Fitting an antibody to a bacterial DUF493 protein

How does an antibody cover a greasy surface that has charges scattered through it? Our site, on a bacterial DUF493 domain-containing protein, sets leucines, a methionine and an isoleucine beside acidic and basic side chains. Burying hydrocarbon generally pays, but burying a charge without a partner comes at a price.

Here is the target: MYQNKRTKDFYSRFLENLKFSQSWPGPYMFKFILKGNDIQTNRLKLLFLDMNPVFSIKKSSNNRFLSLSIKVTMNSPEEVITIYKQVSKFKGVITL

And here is our starting antibody Fv: VH: EVQLVESGGGLVQPGGSLRLSCAASGFTVSARTMNWVRQAPGKGLEWVGQIKKKRADSTTHYAESVKGRFTISRDDSKNSLYLQMNSLKTEDTAVYYCARHPRFGAHFFDYWGQGTTVTVSS VL: DIVMTQTPLSLSVTPGQPASISCKSSQSVVNSDGFTFLNWVLQKPGQSPQRLIYEVSIRASGVPDRFSGSGSGTDFTLKISRVEAEDVGVYYCMQVLNLYTFGQGTKLEIK

In silico complex, binder last:
């Protein structure tokens, strides 16, 4: 999977914003929207294995989508970016 | 791009010692839980132990068959994993692989090295 | 120790036909959060082991769709919908809940 210059610029700016928005280590919340798919949901949850995450799942009114929120302490903003880069390879997952 | 290269295998007598190395490239070894797995000639795979990523305090765990005799360590400056094997027995004869976990996510081995052979024989 | 038991230990399959391998654990491999710590590993002839399936049913990167995993609790199955020549090798199930252990392996051969 190729990354282009626009994608690299996005993550660089995002990293700068994360550095300024809070201290690290610190609490962070990931929010993902996905079509109901137990395999993709488990894949997302597994990213946070051994990190003491707190999951919250809400379904859309028509059950076509679900919202997965993950509260977790992140050691650095670089770790946050790494997770977003990994999730960007997942099919059918929208990052909020 | 990702490579794991084991070295340091050889012939050693029972009761002897040997240190295996696993040189990593294409990733930072301290960011990953790293494992040793062995395979005796003509036999199946046997997990030997692991060292957790630095984020998880680099704690180590060992199979009962090697506990007290083997020690896993990591040298971040050389980006390398080590297996110190003491009080070797003939049943330790095997090909030894290093294997890594994903940086985040499930406990599974996403890359394996080529292996290095240890023969413990009189 | 969690003992992993595979059946059969050897399997000979005509190309294009399905294959199925059973793996049973001596105790549950499910943690308190509901994750099931059951993986499958493939070792092709003369090669190092390679990733195949993790968390029962999730294919590792680069693994073809013809491979599927299923099961729960202590009983697990790996299926290959249509065996190809490149699928020959030894298949291991593996628990990664506590002090990792492998099954004995199942050797898959082409008839």
């Amino acid at each position: 999977m190729y990354q282009n210059k626009r994608t690299k610029d996005f993550y660089s700016r995002f990293l700068e914003n994360l550095k300024f928005s809070q201290s690290w280590p610190g609490p962070y919340m990931f929010k993902f929207i996905l079509k109901g798919n137990d395999i993709q949901t488990n894949r997302l949850k597994l990213l946070f294995l051994d990190m003491n995450p707190v999951f919250s799942i809400k379904k859309s009114s028509n059950n076509r989508f679900l919202s997965l929120s993950i509260k977790v302490t992140m050691n650095s903003p670089e770790e946050v970016i790494t997770i977003y880069k990994q999730v960007s390879k997942f099919k059918g997952v929208i990052t909020l | 791009e990702v490579q794991l290269v084991e070295s340091g295998g050889g012939l050693v007598q029972p009761g002897g010692s040997l240190r295996l190395s696993c040189a990593a490239s294409g990733f930072t070894v301290s960011a990953r839980t790293m494992n040793w797995v062995r395979q005796a000639p003509g036999k199946g795979l046997e997990w030997v132990g692991q060292i957790k990523k630095k984020r998880a305090d680099s704690t180590t765990h060992y199979a009962e068959s090697v506990k007290g005799r083997f020690t896993i360590s990591r040298d971040d400056s050389k980006n390398s994993l080590y297996l110190q094997m003491n009080s070797l027995k003939t049943e330790d004869t095997a090909v030894y692989y290093c294997a890594r976990h994903p940086r985040f996510g499930a406990h599974f081995f996403d890359y394996w090295g080529q292996g290095t052979t240890v023969t413990v024989s009189s | 120790d969690i003992v992993m038991t595979q059946t059969p230990l050897s399997l000979s399959v005509t190309p294009g036909q399905p294959a199925s391998i059973s793996c049973k654990s001596s105790q549950s491999v499910v943690n308190s959060d509901g994750f099931t710590f059951l993986n499958w590993v493939l070792q092709k002839p003369g090669q190092s082991p390679q990733r195949l399936i993790y968390e029962v049913s999730i294919r590792a990167s680069g693994v073809p769709d013809r491979f599927s995993g299923s099961g729960s609790g202590t009983d697990f199955t790996l299926k290959i919908s249509r065996v190809e020549a490149e699928d020959v090798g030894v298949y291991y199930c593996m628990q990664v809940l506590n002090l990792y252990t492998f099954g004995q392996g199942t050797k898959l051969e082409i008839k």

Every structure and binding outcome we discuss comes from prediction, and none is measured. Numbering runs sequentially along each chain. Antibody residues are marked heavy or light, and all others belong to the target.

At the start, the third heavy loop lies across target Leu46 to Met51 and the helix carrying Glu79, with the second heavy loop and the light chain on its flanks. We compare each design with the best so far, which we call the reference.

1. In the presence of heavy lysine 53 to arginine, predicted binding appears greatly diminished. The lysine, in the second heavy loop, has no steady target contact, and with arginine the complex cannot be placed reliably, so contacts offer no explanation. We keep the start.

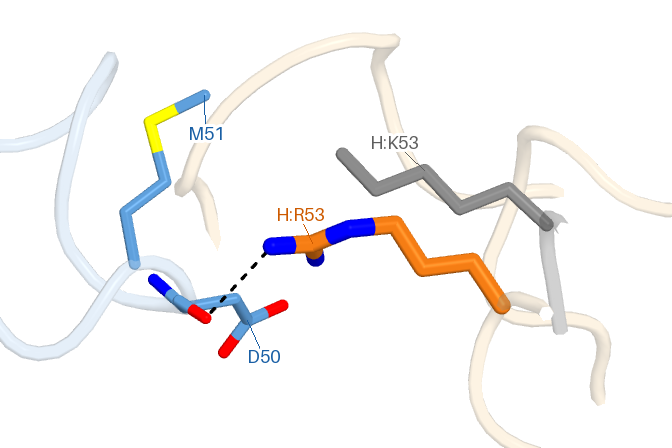
Heavy lysine 53 to arginine near target Asp50 and Met51, with the old side chain gray, the new one orange and the target blue. These views use one predicted model apiece and draw its polar contacts as dashes; a bond that most other predictions lack is treated as absent in the text.

2. With heavy arginine 103 to leucine and heavy histidine 107 to arginine, the modelled interface is likely better than that of the reference. Both sit in the third heavy loop. The leucine gives up a hydrogen bond to Thr82 and only grazes it. Heavy Arg107 still rests on Leu49 but turns a hydrogen bond with Asp50 into a salt bridge. Charge pairing may help, though we cannot separate the changes. Both go forward.

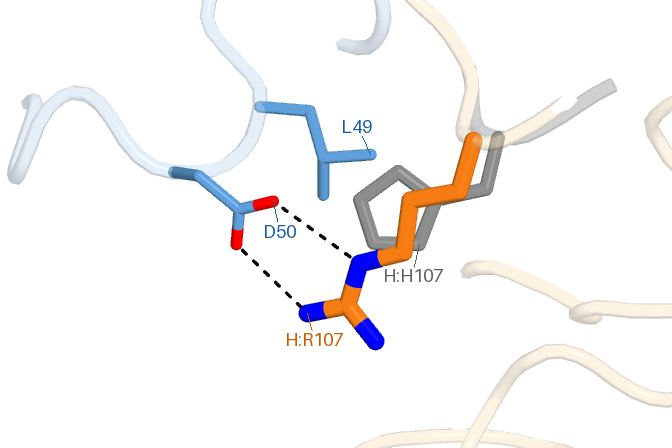
Heavy histidine 107 to arginine beside target Leu49 and Asp50.

3. Now heavy lysine 53 to arginine with heavy arginine 55 to threonine: predicted binding is sharply up on the reference. Heavy position 55 surrenders its Glu79 salt bridge, its Met51 contact and its hydrogen bond to the Thr73 backbone, settling against Thr73 and Asn75. Heavy Arg53 now reaches Met51. The pose shifts, pairing heavy Lys52 with Asp50 and light Asp33 with Lys45, while some light-chain packing is lost. Since heavy Arg53 fares badly in design 1, it may need the smaller neighbour, although the third loop also differs now. This becomes the reference.

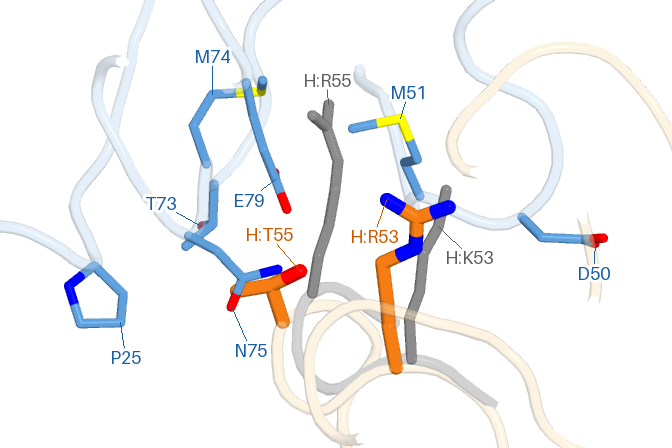
Heavy lysine 53 to arginine and arginine 55 to threonine near target Met51, Thr73, Asn75 and Glu79, with the old binder laid onto the new pose.

4. If you change light phenylalanine 37 to tyrosine, predicted binding goes down steeply. Either ring, in the first light loop, lies against Leu49, but light Asp33 loses its bonds to Asn42 and Lys45. Perhaps the added hydroxyl fits poorly beside the leucine and disturbs the loop. Phenylalanine stays.

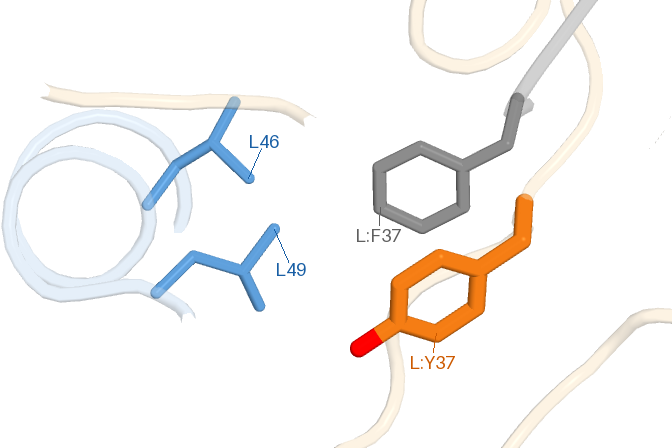
Light phenylalanine 37 to tyrosine beside target Leu46 and Leu49.

5. We check heavy leucine 103 to lysine computationally, and it looks like an upgrade. Both side chains lean on Glu79 and no salt bridge appears, so contacts alone do not explain the gain. A positive charge near that acid plausibly helps. We carry the lysine forward.

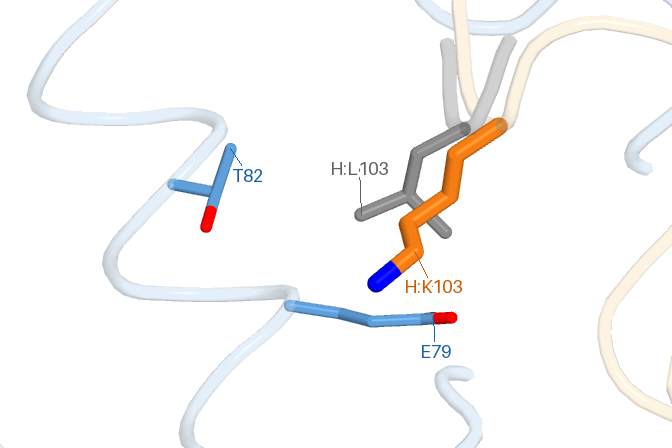
Heavy leucine 103 to lysine near target Glu79 and Thr82.

6. If the third heavy loop undergoes glycine 105 to arginine and alanine 106 to glycine, the complex is expected to form less readily. The arginine presses on Leu46 and Leu47, which glycine only brushes, while heavy position 106 still skims Leu49. A charge against leucines, or altered loop flexibility, could be the cost. We keep neither.

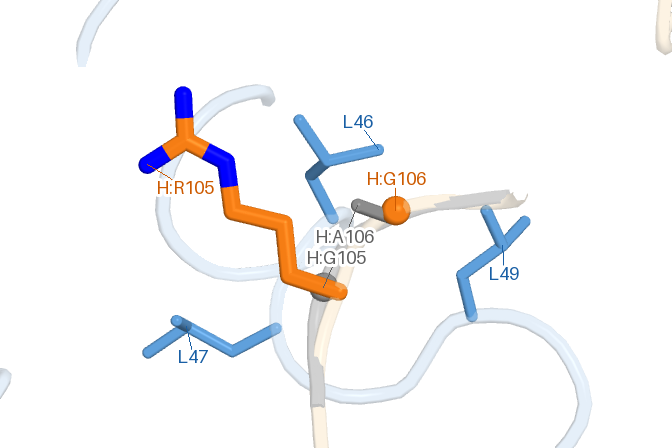
Heavy glycine 105 to arginine and alanine 106 to glycine beside target Leu46, Leu47 and Leu49.

7. With heavy phenylalanine 104 to threonine, modelled binding appears much diminished. The ring in this third-loop position spans Met51, Glu79, Thr82 and Ile83, whereas threonine reaches Leu47 and Ile83. New hydrogen bonds elsewhere do not compensate, suggesting that this patch needs a broad nonpolar face. The reference stands.

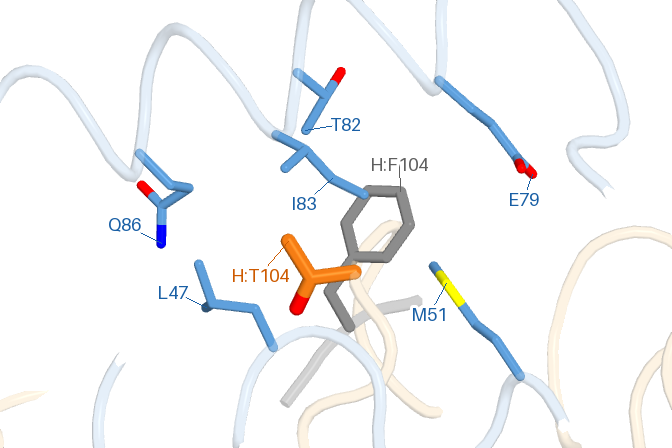
Heavy phenylalanine 104 to threonine among target Leu47, Met51, Glu79, Thr82 and Ile83.

8. For heavy lysine 103 to proline with light aspartate 33 to asparagine, the computed interface is likely worse than the reference's. Proline loses touch with Glu79. Asparagine, in the first light loop, preserves the Asn42 contacts but cannot form the Lys45 salt bridge. Each change removes a complementary charge, so either could be responsible. Neither stays.

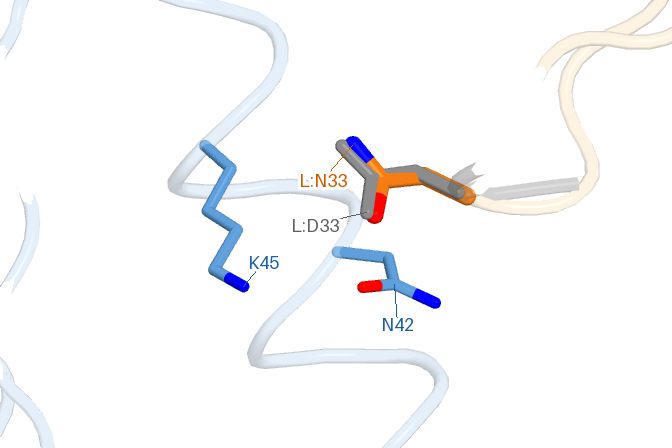
Light aspartate 33 to asparagine beside target Asn42 and Lys45.

9. Next, heavy arginine 53 to serine with heavy alanine 56 to glutamine: predicted binding is far down. Serine lacks the arginine's Met51 contact and the Glu79 salt bridge it makes in the current reference. Glutamine trades Met51 packing for a hydrogen bond to the Asp50 backbone. Together they seem to loosen the second heavy loop's hold, and we drop both.

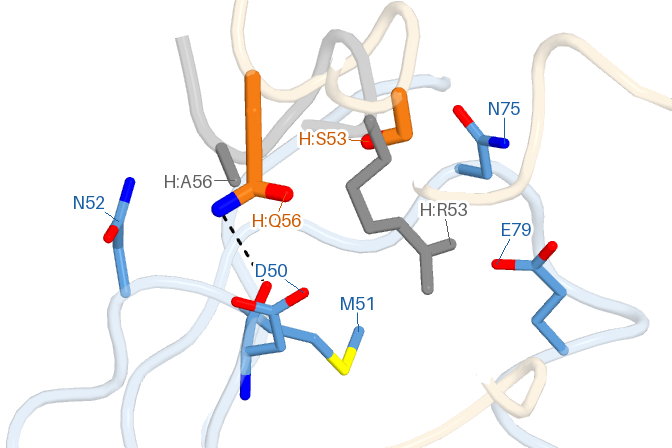
Heavy arginine 53 to serine and alanine 56 to glutamine near target Asp50, Met51 and Glu79.

10. If you change heavy arginine 107 to tyrosine, computed binding goes down. Tyrosine lies on Leu49 and Asp50 and hydrogen-bonds to the Leu49 backbone, but offers no charge. Heavy Arg53 switches from Glu79 to Asp50, apparently satisfying one acid at the other's expense. Arginine stays.

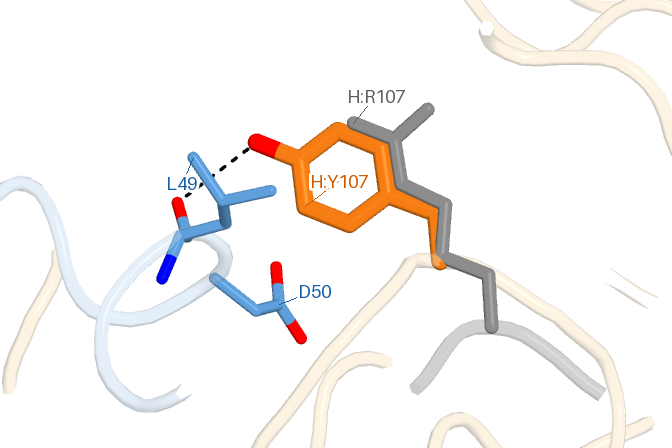
Heavy arginine 107 to tyrosine beside target Leu49 and Asp50.

11. We model heavy threonine 33 to proline with heavy arginine 107 to lysine, and it looks like a major downgrade. Proline, in the first heavy loop, meets Asp50 more closely than threonine does. Lysine keeps Leu49 but misses the Asp50 salt bridge, and Glu79 pairs with heavy Lys103 in place of heavy Arg53. Arginine's reach may matter, though proline could share the blame. We keep the reference.

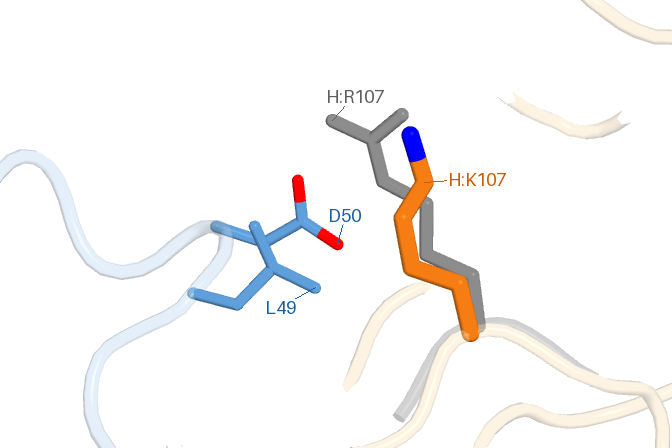
Heavy arginine 107 to lysine beside target Leu49 and Asp50.

12. If the antibody takes heavy arginine 107 to lysine and light aspartate 33 to tryptophan, the complex is predicted to form far less readily. Tryptophan adds packing against Lys45, Leu46 and Phe55, but the changed positions lose their salt bridges to Asp50 and Lys45. Extra surface seems a poor substitute for paired charges. Both changes are set aside.

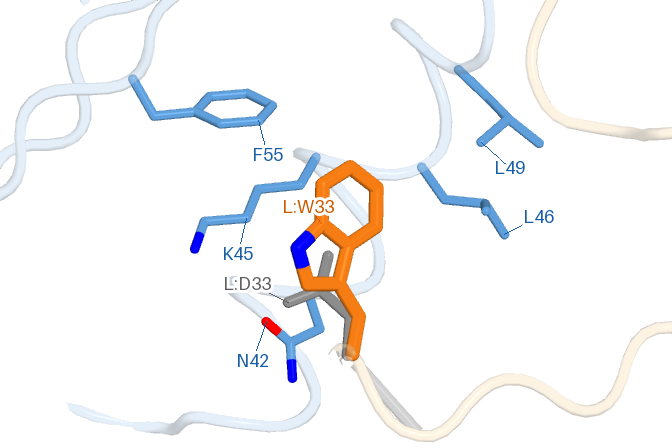
Light aspartate 33 to tryptophan among target Asn42, Lys45, Leu46 and Phe55.

13. In the presence of heavy alanine 31 to glycine, predicted binding appears unaffected. Either residue, in the first heavy loop, only grazes Asn75 and Glu79, so the methyl group probably contributes little. Alanine remains.

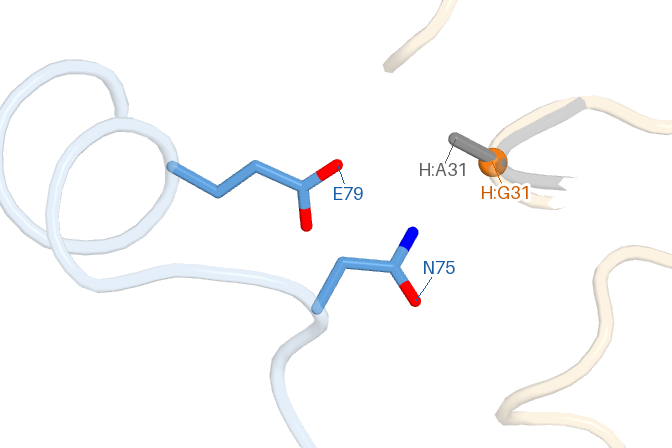
Heavy alanine 31 to glycine near target Asn75 and Glu79.

14. With heavy arginine 107 to aspartate and light phenylalanine 37 to tyrosine, the modelled interface is likely far worse than the reference's. Heavy position 107 leaves Leu49 and Asp50 for Leu46, possibly through repulsion between the acids. Tyrosine still touches Leu49, but it is damaging alone in design 4, so we cannot size the aspartate's effect. Neither goes forward.

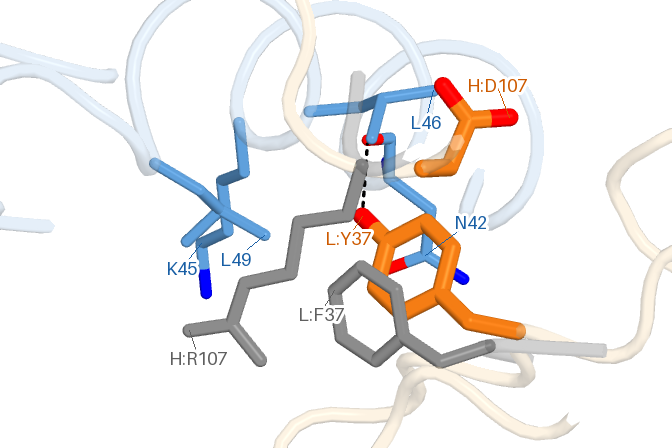
Heavy arginine 107 to aspartate and light phenylalanine 37 to tyrosine near target Lys45, Leu46 and Leu49, with the old binder laid onto the new pose.

15. Now heavy arginine 53 to lysine with light phenylalanine 37 to asparagine: expected binding is far below the reference. The original side chains engage Met51, Glu79 and Leu49. No dependable arrangement emerges for the new complex, so we cannot say which contacts fail. The reference holds.

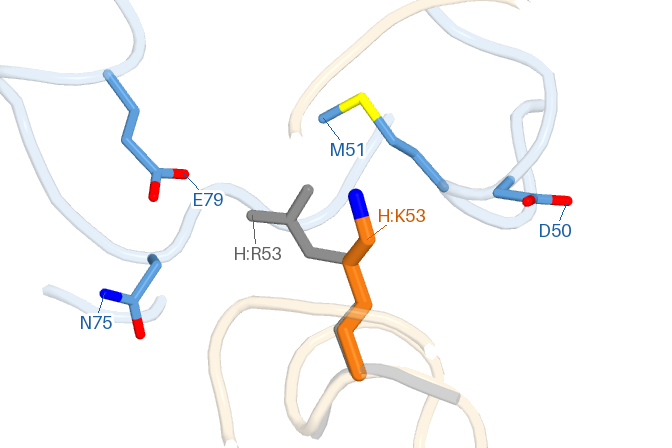
Heavy arginine 53 to lysine near target Asp50, Met51 and Glu79.

16. If you change heavy alanine 31 to serine, predicted binding stays about level. Serine, like alanine, merely brushes Asn75 and Glu79, and its hydroxyl finds no steady target partner. We retain alanine.

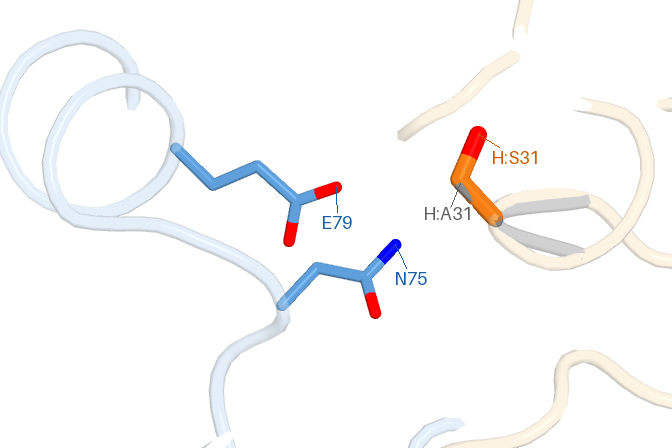
Heavy alanine 31 to serine near target Asn75 and Glu79.

The best overall is design 5, carrying heavy Arg53, Thr55, Lys103 and Arg107. Its interface is modelled with confidence, and it is predicted to bind far better than the start.

Its sequence is: VH: EVQLVESGGGLVQPGGSLRLSCAASGFTVSARTMNWVRQAPGKGLEWVGQIKRKTADSTTHYAESVKGRFTISRDDSKNSLYLQMNSLKTEDTAVYYCARHPKFGARFFDYWGQGTTVTVSS VL: DIVMTQTPLSLSVTPGQPASISCKSSQSVVNSDGFTFLNWVLQKPGQSPQRLIYEVSIRASGVPDRFSGSGSGTDFTLKISRVEAEDVGVYYCMQVLNLYTFGQGTKLEIK

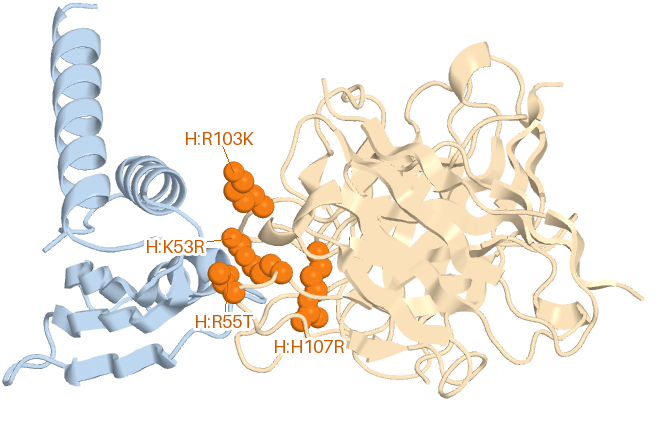
The whole final complex, with the target pale blue, the antibody pale orange and side chains that differ from the start as orange spheres.

So what does this target want? The predictions favor nonpolar packing flanked by matched charges. Heavy Phe104 covers the Met51 and Ile83 patch, light Phe37 meets Leu49, and light Phe35 lies by Leu46. Around them, heavy Arg107 and heavy Lys52 pair with Asp50, heavy Arg53 with Glu79, and light Asp33 with Lys45. Lysine is preferred to leucine at heavy 103, and heavy Arg53 is favored in the company of the compact heavy Thr55. Heavy 31 accepts each small residue tried.

The predictions argue against shrinking heavy Phe104 to threonine, adding a hydroxyl to light Phe37, or replacing heavy Arg107. Less certainly, because those changes come in pairs, they also discourage enlarging heavy Ala56 or heavy Gly105 and removing the charge at heavy 53 or light 33.